The target is the DUF4404 domain-containing protein from Oceanospirillaceae, and the binder is a nanobody. Each chain is numbered sequentially from its first residue.

Target sequence: MTDLLAELEQTLAQLEIIRDSVAVPDAQLIRQISDLYDQQQRLLESEISAQTSQYQQAAQAMKEAAAKARSEAEAISDVAGLINTVASALEAVEGLLG

Starting binder sequence: QVQLQESGGGLVQAGGSLRLSCAASGNFPDILYDGWYRQAPGKEREFVAGIDIFGNTNYADSVKGRFTISRDNAKNTVYLQMNSLKPEDTAVYYCAVVVILGTPSGDVEAYWGQGTQVTVSS

Computed backbone of the complex, before any changes:
């Protein structure tokens, strides 16, 4: 079973590495970091069952974002693809938080 | 529209200190991220230090322990305190800010300062 908060924390950590590894700050990436912190706080303050398919879908989307971010942090090659993947995870979590 | 005013550069001997400032002005609700970058002659621009909306900071390995980034939110000003300066710190230093624009959609943009020269003599 995928832990949404754990995957979100991993995504944040990797995105922050990428943010500080580039010679030109990416405004969308930095916005996504801010949005992820907001979602993290809202998840910690909420009572959401991990047994629902909506939760598991959001957790899987965030797991994919964490994996893409980890890959990009090792060797930056496709920041646009990373932004799109993170956007999908943000959308799934936003739907869960309602 | 955002304007950045950089100051504090100059000529200093090795071992000395300088404090750079970057004041942001314009019509925007929040700054999401402030960063300092530098570019030495013949080299690519590189990250030096950054500070996020929560005040968390990060530094390039080459400047850790010598440089400190800080922010005065009331003045929308970010600072870079540079201590124990070395000749290899010689570069043009640029501040960059990422802001949420005052649009209903909350668009984000990055803005750059014009750069300030720091020269460290041996």

Both the structures and the effects on binding described here are computed estimates, and none has been tested by experiment.

## Candidate 1: F54L/V98A

The first candidate changes two hydrophobic residues of the binder. F54, in CDR2, packs against Y37 on a target helix, and V98, in CDR3, packs against A27 and I30. The predicted affinity annotation for F54L/V98A is a large decline from the working design, which stays as it was. The modeled complex is too uncertain for new contacts to be read. Both mutations trim hydrophobic bulk, which may weaken the packing, but the pair does not show which one matters.

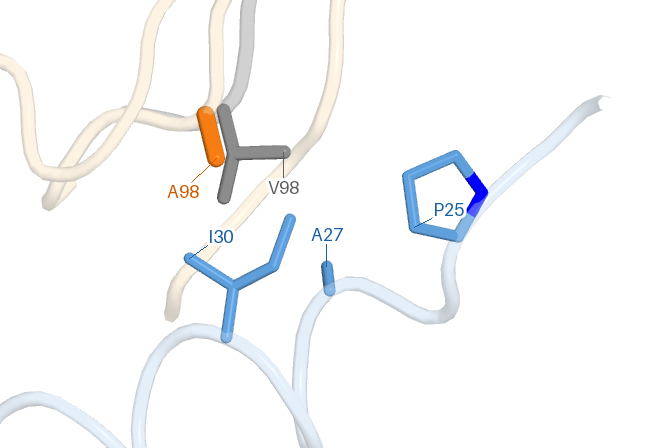
V98A in CDR3, with the old side chain in gray, the new one in orange and target residues P25, A27 and I30 in blue. In every panel, a dashed line is a polar contact in that particular model; a bond that most other predictions lack is treated as absent in the text.

## Candidate 2: F54M/G106K

F54 is mutated again, now to methionine, together with G106 in CDR3, whose backbone hydrogen-bonds to target R31. Placed in the working design, F54M/G106K is predicted to leave binding about where it was, and neither mutation is carried forward. M54 still packs on Y37, and K106 keeps the backbone hydrogen bond to R31. Methionine is also large and hydrophobic, which probably explains why the contact with Y37 survives.

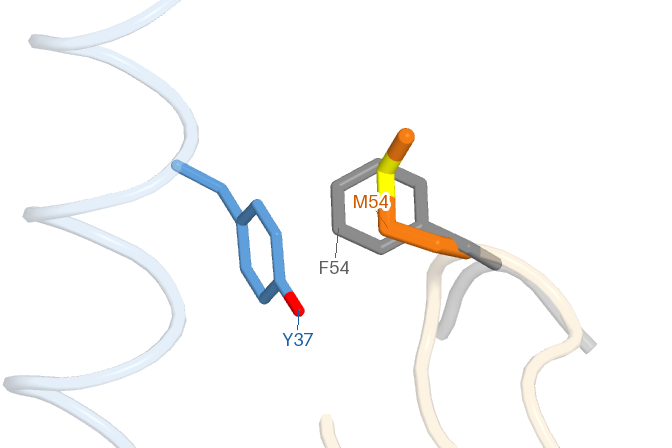
F54M in CDR2, beside target residue Y37.

## Candidate 3: G106K

This candidate carries G106K alone, at the CDR3 position whose backbone hydrogen-bonds to R31. Between G106K and the working design, predicted binding is roughly a tie, and G106 is retained. The hydrogen bond to R31 persists. Because it comes from the binder's backbone, it likely depends little on which side chain is present.

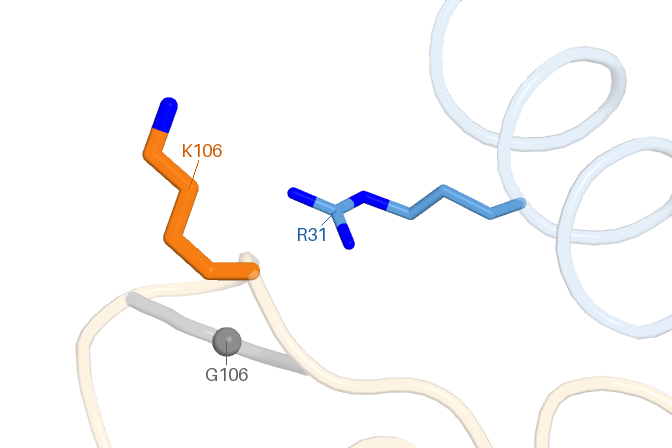
G106K in CDR3, beside target residue R31.

## Candidate 4: Y33L

Y33, in CDR1, packs on R19 and I30 of the target and hydrogen-bonds to D20. The mutation replaces it with leucine. For Y33L the binding call is a prediction of much weaker binding than the working design, so Y33 stays. No reliable placement emerges from which to read the contacts of L33. Leucine is hydrophobic but has neither an aromatic ring nor a polar group, so it probably cannot replace what tyrosine offers to this mixed surface.

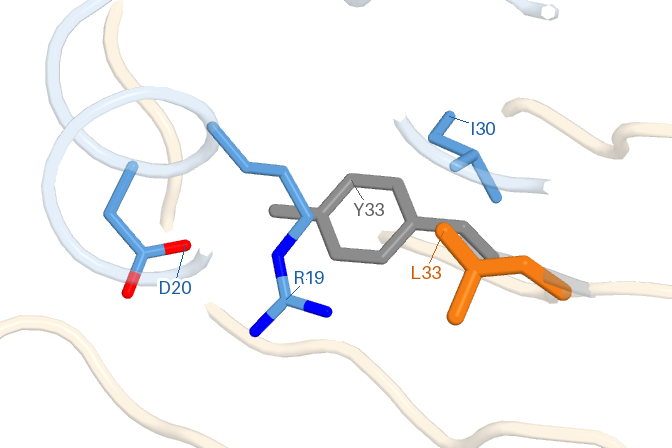
Y33L in CDR1, with target residues R19, D20 and I30.

## Candidate 5: L32G

The neighboring CDR1 residue, L32, packs on I30 and R31 of the target. Here it becomes glycine. The binder bearing L32G is predicted to engage the target far less tightly than the working design does, and L32 is kept. The modeled interface is again too uncertain to describe. Glycine has no side chain to pack with, so the loss of hydrophobic contact is a likely cause.

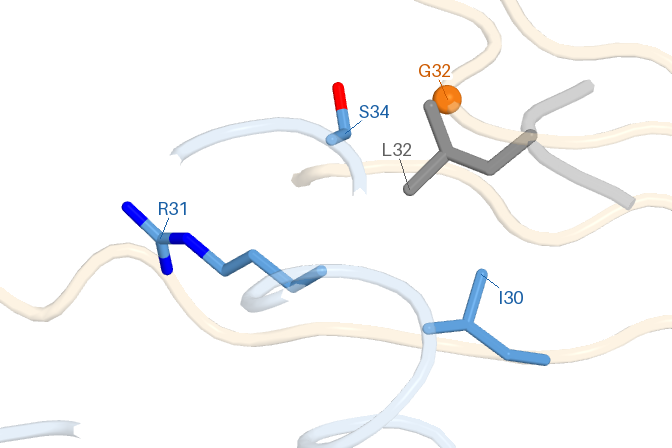
L32G in CDR1, with target residues I30, R31 and S34.

## Candidate 6: L32Y/D52S

L32 is now mutated to tyrosine, alongside D52S in CDR2. D52 lies close to E16 of the target, and the two carry the same negative charge. The predicted affinity conferred by L32Y/D52S trails that of the working design by a wide margin, and both original residues remain. The new contacts cannot be assigned with confidence. Removing the like charge at position 52 does not rescue the pair. The bulkier, more polar tyrosine may fit poorly where leucine packs, though neither mutation is tested alone.

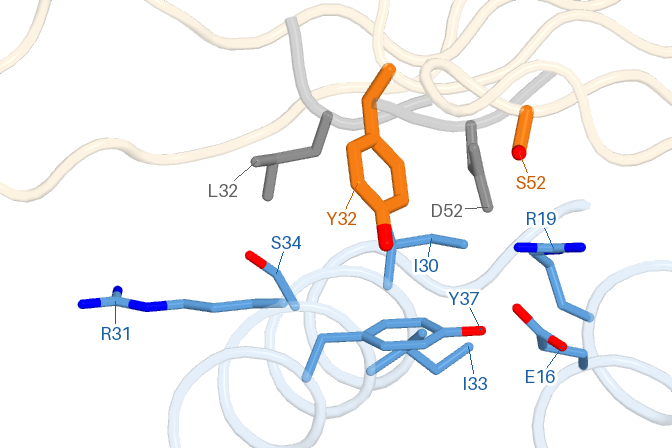
L32Y and D52S, with target residues E16, R19, I30, R31, I33, S34 and Y37.

## Candidate 7: Y33R/V98I

This candidate combines Y33R in CDR1 with V98I in CDR3. Y33 touches R19, D20 and I30, while V98 packs on A27 and I30. The predicted affinity annotation for Y33R/V98I is a large decline from the working design, which is left unchanged. No trustworthy pose shows where the new side chains go. Arginine brings a positive charge toward R19, which could be repulsive, but the part played by V98I is not separated.

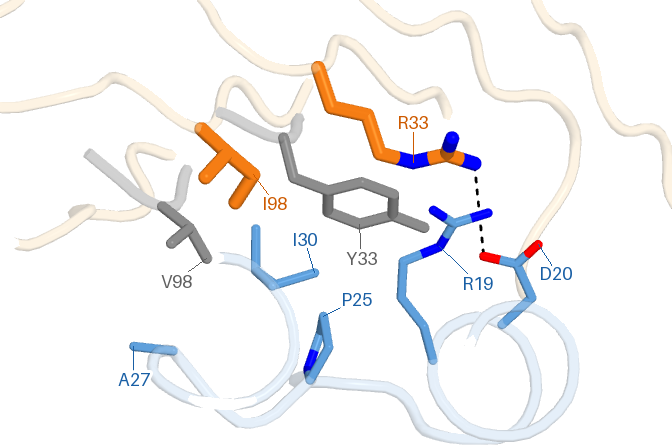
Y33R and V98I, with target residues R19, D20, P25, A27 and I30.

## Candidate 8: Y33W

Y33, with its packing on R19 and I30 and its hydrogen bond to D20, is mutated to tryptophan. Placed in the working design, Y33W is predicted to shift binding favorably, and W33 is carried forward. The new residue packs on R19 and I30 but no longer hydrogen-bonds to D20. The larger aromatic surface probably more than repays the lost polar contact.

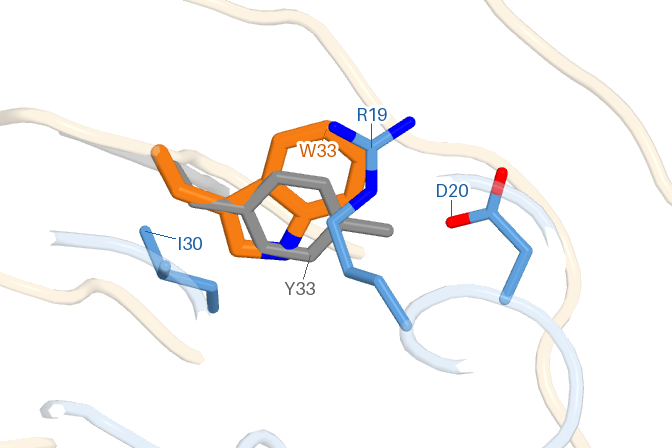
Y33W in CDR1, with target residues R19, D20 and I30.

## Candidate 9: L32P/N58D

L32P alters the CDR1 residue that packs on I30 and R31. N58D alters a CDR2 residue that packs on D20 and hydrogen-bonds to it. Between L32P/N58D and the working design, the predicted binding advantage lies with the working design, so both mutations are dropped. P32 keeps I30 but loses R31. D58 forms a salt bridge with R19, yet also sits near the like-charged D20. That repulsion may offset the salt bridge, although the two mutations cannot be judged separately.

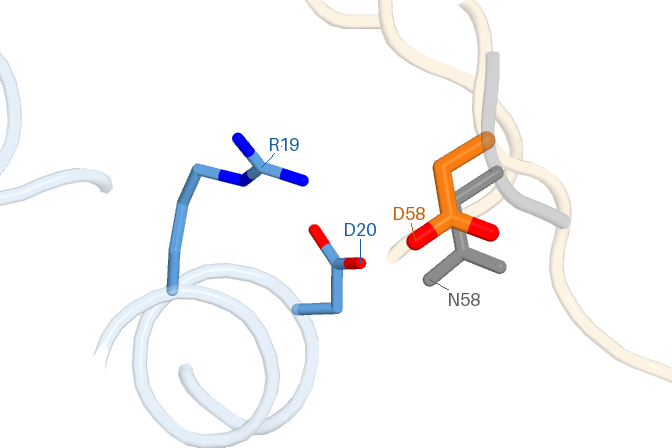
N58D in CDR2, with target residues R19 and D20.

## Candidate 10: W33F/F54W

Two aromatic residues change: W33, which packs on R19 and I30, becomes phenylalanine, and F54, which packs on Y37, becomes tryptophan. For W33F/F54W the binding call is a prediction of weaker binding than the working design, which keeps W33 and F54. F33 still packs on R19 and I30, W54 reaches D38 as well as Y37, and the binder's R45 gains a hydrogen bond to the backbone of A23. The smaller ring at position 33 may outweigh these additions, but the pair leaves this unproven.

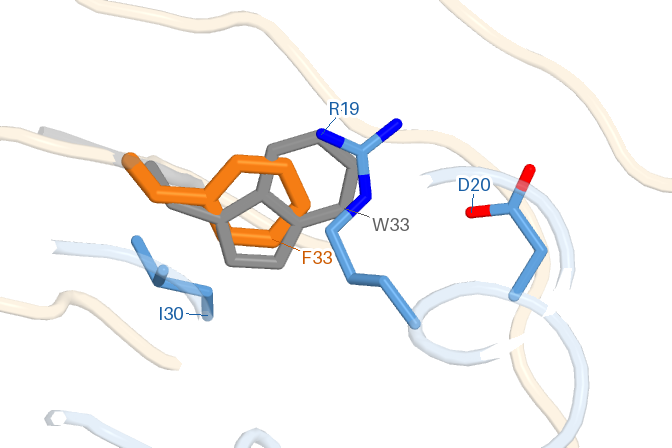
W33F in CDR1, with target residues R19, D20 and I30.

## Candidate 11: I53K/I100T

I53, in CDR2, makes only marginal contact with target S34, and I100, in CDR3, has no lasting contact with the target. They become lysine and threonine. The binder bearing I53K/I100T is predicted to engage the target more tightly than the working design does, and both mutations are carried forward. K53 still only grazes S34, and T100 remains without a stable partner. The contacts therefore do not explain the gain, nor do they show which mutation provides it.

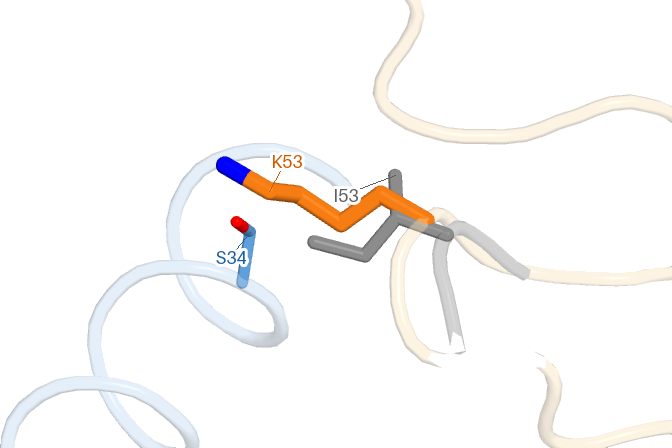
I53K in CDR2, beside target residue S34.

## Candidate 12: A96V/A110T

Both mutations lie in CDR3, where A96 lightly touches P25 and A110 lightly touches P25 and A27. The predicted affinity conferred by A96V/A110T about equals that of the working design, and neither mutation is kept. V96 packs more firmly on P25, T110 keeps its slight contacts, and R45 gains a hydrogen bond to the backbone of A23. The contacts do not explain why these additions bring no predicted benefit.

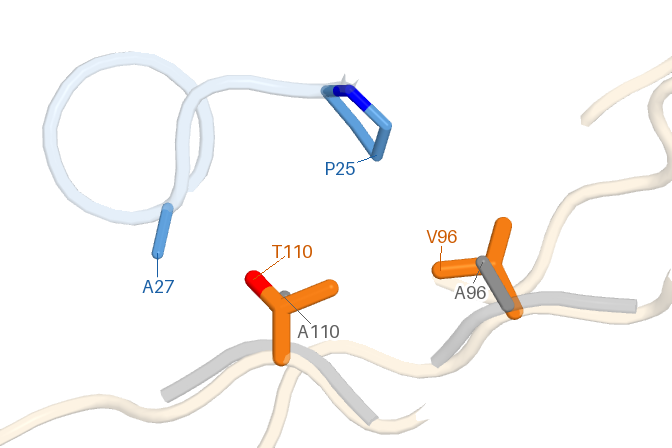
A96V and A110T in CDR3, with target residues P25 and A27.

## Candidate 13: N58S/E109D

N58, in CDR2, packs on D20 and hydrogen-bonds to it, while E109, in CDR3, has a slight contact with A27. The predicted affinity annotation for N58S/E109D is an improvement over the working design, and both mutations are carried forward. S58 keeps the hydrogen bond to D20 but not the packing, and D109 touches A27 as lightly as before. Serine's small polar side chain appears sufficient at position 58, but the source of the gain is unresolved.

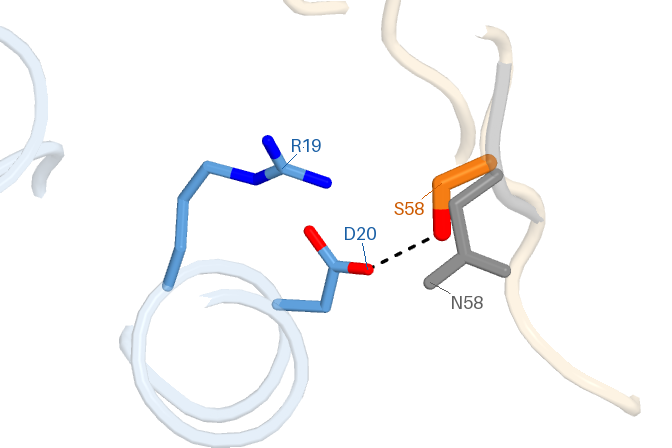
N58S in CDR2, with target residues R19 and D20.

## Candidate 14: W33E

W33, which packs on R19 and I30, is mutated to glutamate. Placed in the working design, W33E is predicted to shift binding strongly in the unfavorable direction, and W33 stays. E33 still packs on both residues and adds a salt bridge with R19, while S58 gains a hydrogen bond to R19. These polar gains probably cannot replace the broad aromatic surface of tryptophan.

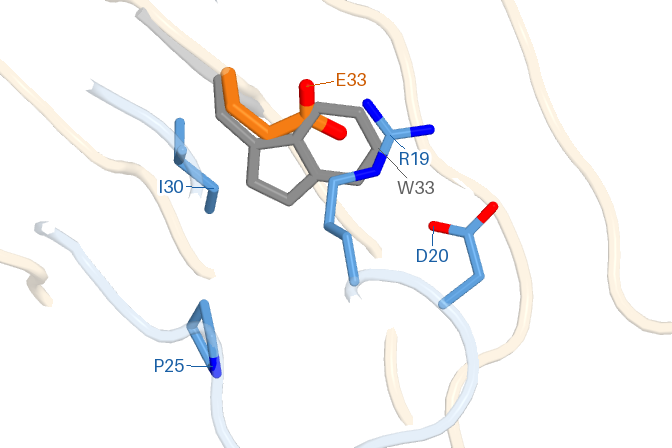
W33E in CDR1, with target residues R19, D20, P25 and I30.

## Candidate 15: G106M/D107E

Two adjacent CDR3 residues change. G106 hydrogen-bonds to R31 through its backbone, and D107 brushes the same residue. Between G106M/D107E and the working design, predicted binding is roughly a tie, and neither mutation is adopted. M106 preserves the backbone hydrogen bond, and E107 contacts R31 as slightly as D107 did. With the charge at 107 and the contacts both conserved, little change is plausible.

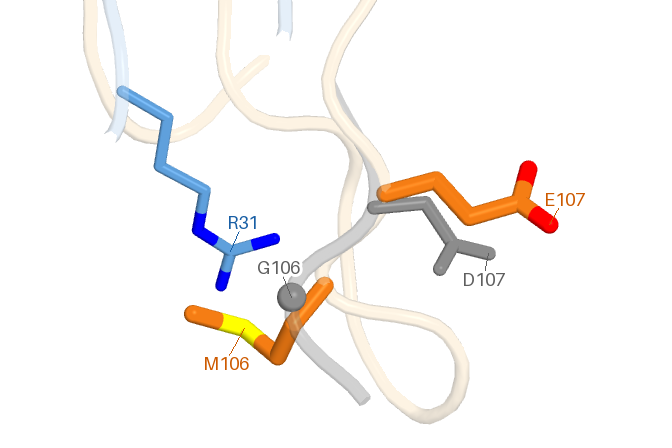
G106M and D107E in CDR3, beside target residue R31.

## Candidate 16: W33Y/S58N

This candidate restores the starting residues at two positions. W33 packs on R19 and I30, and S58 hydrogen-bonds to D20. For W33Y/S58N the binding call is a prediction of far weaker binding than the working design, which therefore keeps W33 and S58. Y33 retains the packing and adds a hydrogen bond to D20, while N58 both packs on D20 and hydrogen-bonds to it. More contacts with D20 thus accompany a worse prediction. The smaller aromatic surface of tyrosine may contribute, but the size of the loss is not explained.

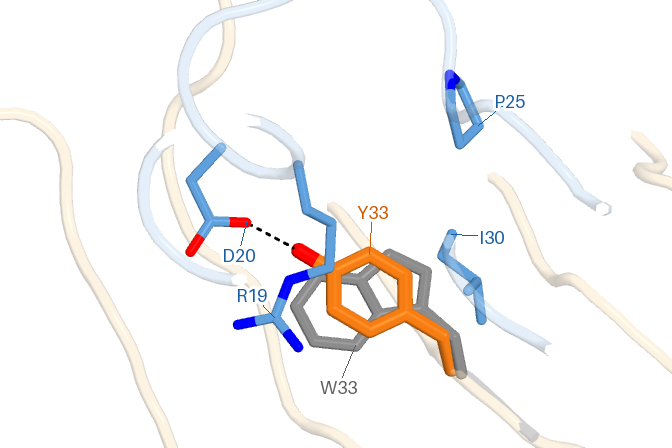
W33Y in CDR1, with target residues R19, D20, P25 and I30.

## The final design

The best design overall is the one that emerges from candidate 13, carrying Y33W, I53K, I100T, N58S and E109D. It is predicted to bind far better than the starting design.

Final binder sequence: QVQLQESGGGLVQAGGSLRLSCAASGNFPDILWDGWYRQAPGKEREFVAGIDKFGNTSYADSVKGRFTISRDNAKNTVYLQMNSLKPEDTAVYYCAVVVTLGTPSGDVDAYWGQGTQVTVSS

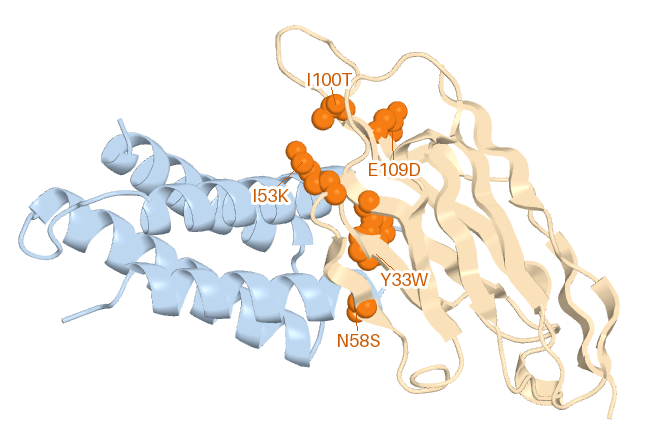
The whole final complex, with the target in pale blue, the binder in pale orange and the side chains that differ from the start as orange spheres.

## What this target asks of a binder

The predictions favor a large aromatic side chain at position 33, against R19 and I30. Tryptophan does best there. Leucine and glutamate are each predicted to be far worse when tested alone, and arginine, phenylalanine and tyrosine also fare worse, though within pairs. A salt bridge to R19 or a hydrogen bond to D20 does not make up for the missing tryptophan.

Position 32 favors leucine, which packs beside R31. Glycine is clearly disfavored, while the cases against tyrosine and proline rest on paired mutations. At position 58, a small polar residue that hydrogen-bonds to D20 looks suitable. Aspartate risks repulsion from D20, although its own effect is not isolated.

Hydrophobic side chains at 54 and 98 cover Y37 and the A27/I30 patch. Methionine seems tolerated at 54, whereas changes at 98 appear only in failing pairs. Position 106 supplies a backbone hydrogen bond to R31 and accepts varied side chains. Lysine at 53 and threonine at 100 are favored together, for reasons the contacts do not reveal.

The main things to avoid are losing aromatic surface at 33, removing the side chain at 32, and trading packing for charge. Adding contacts is no guarantee of a better prediction.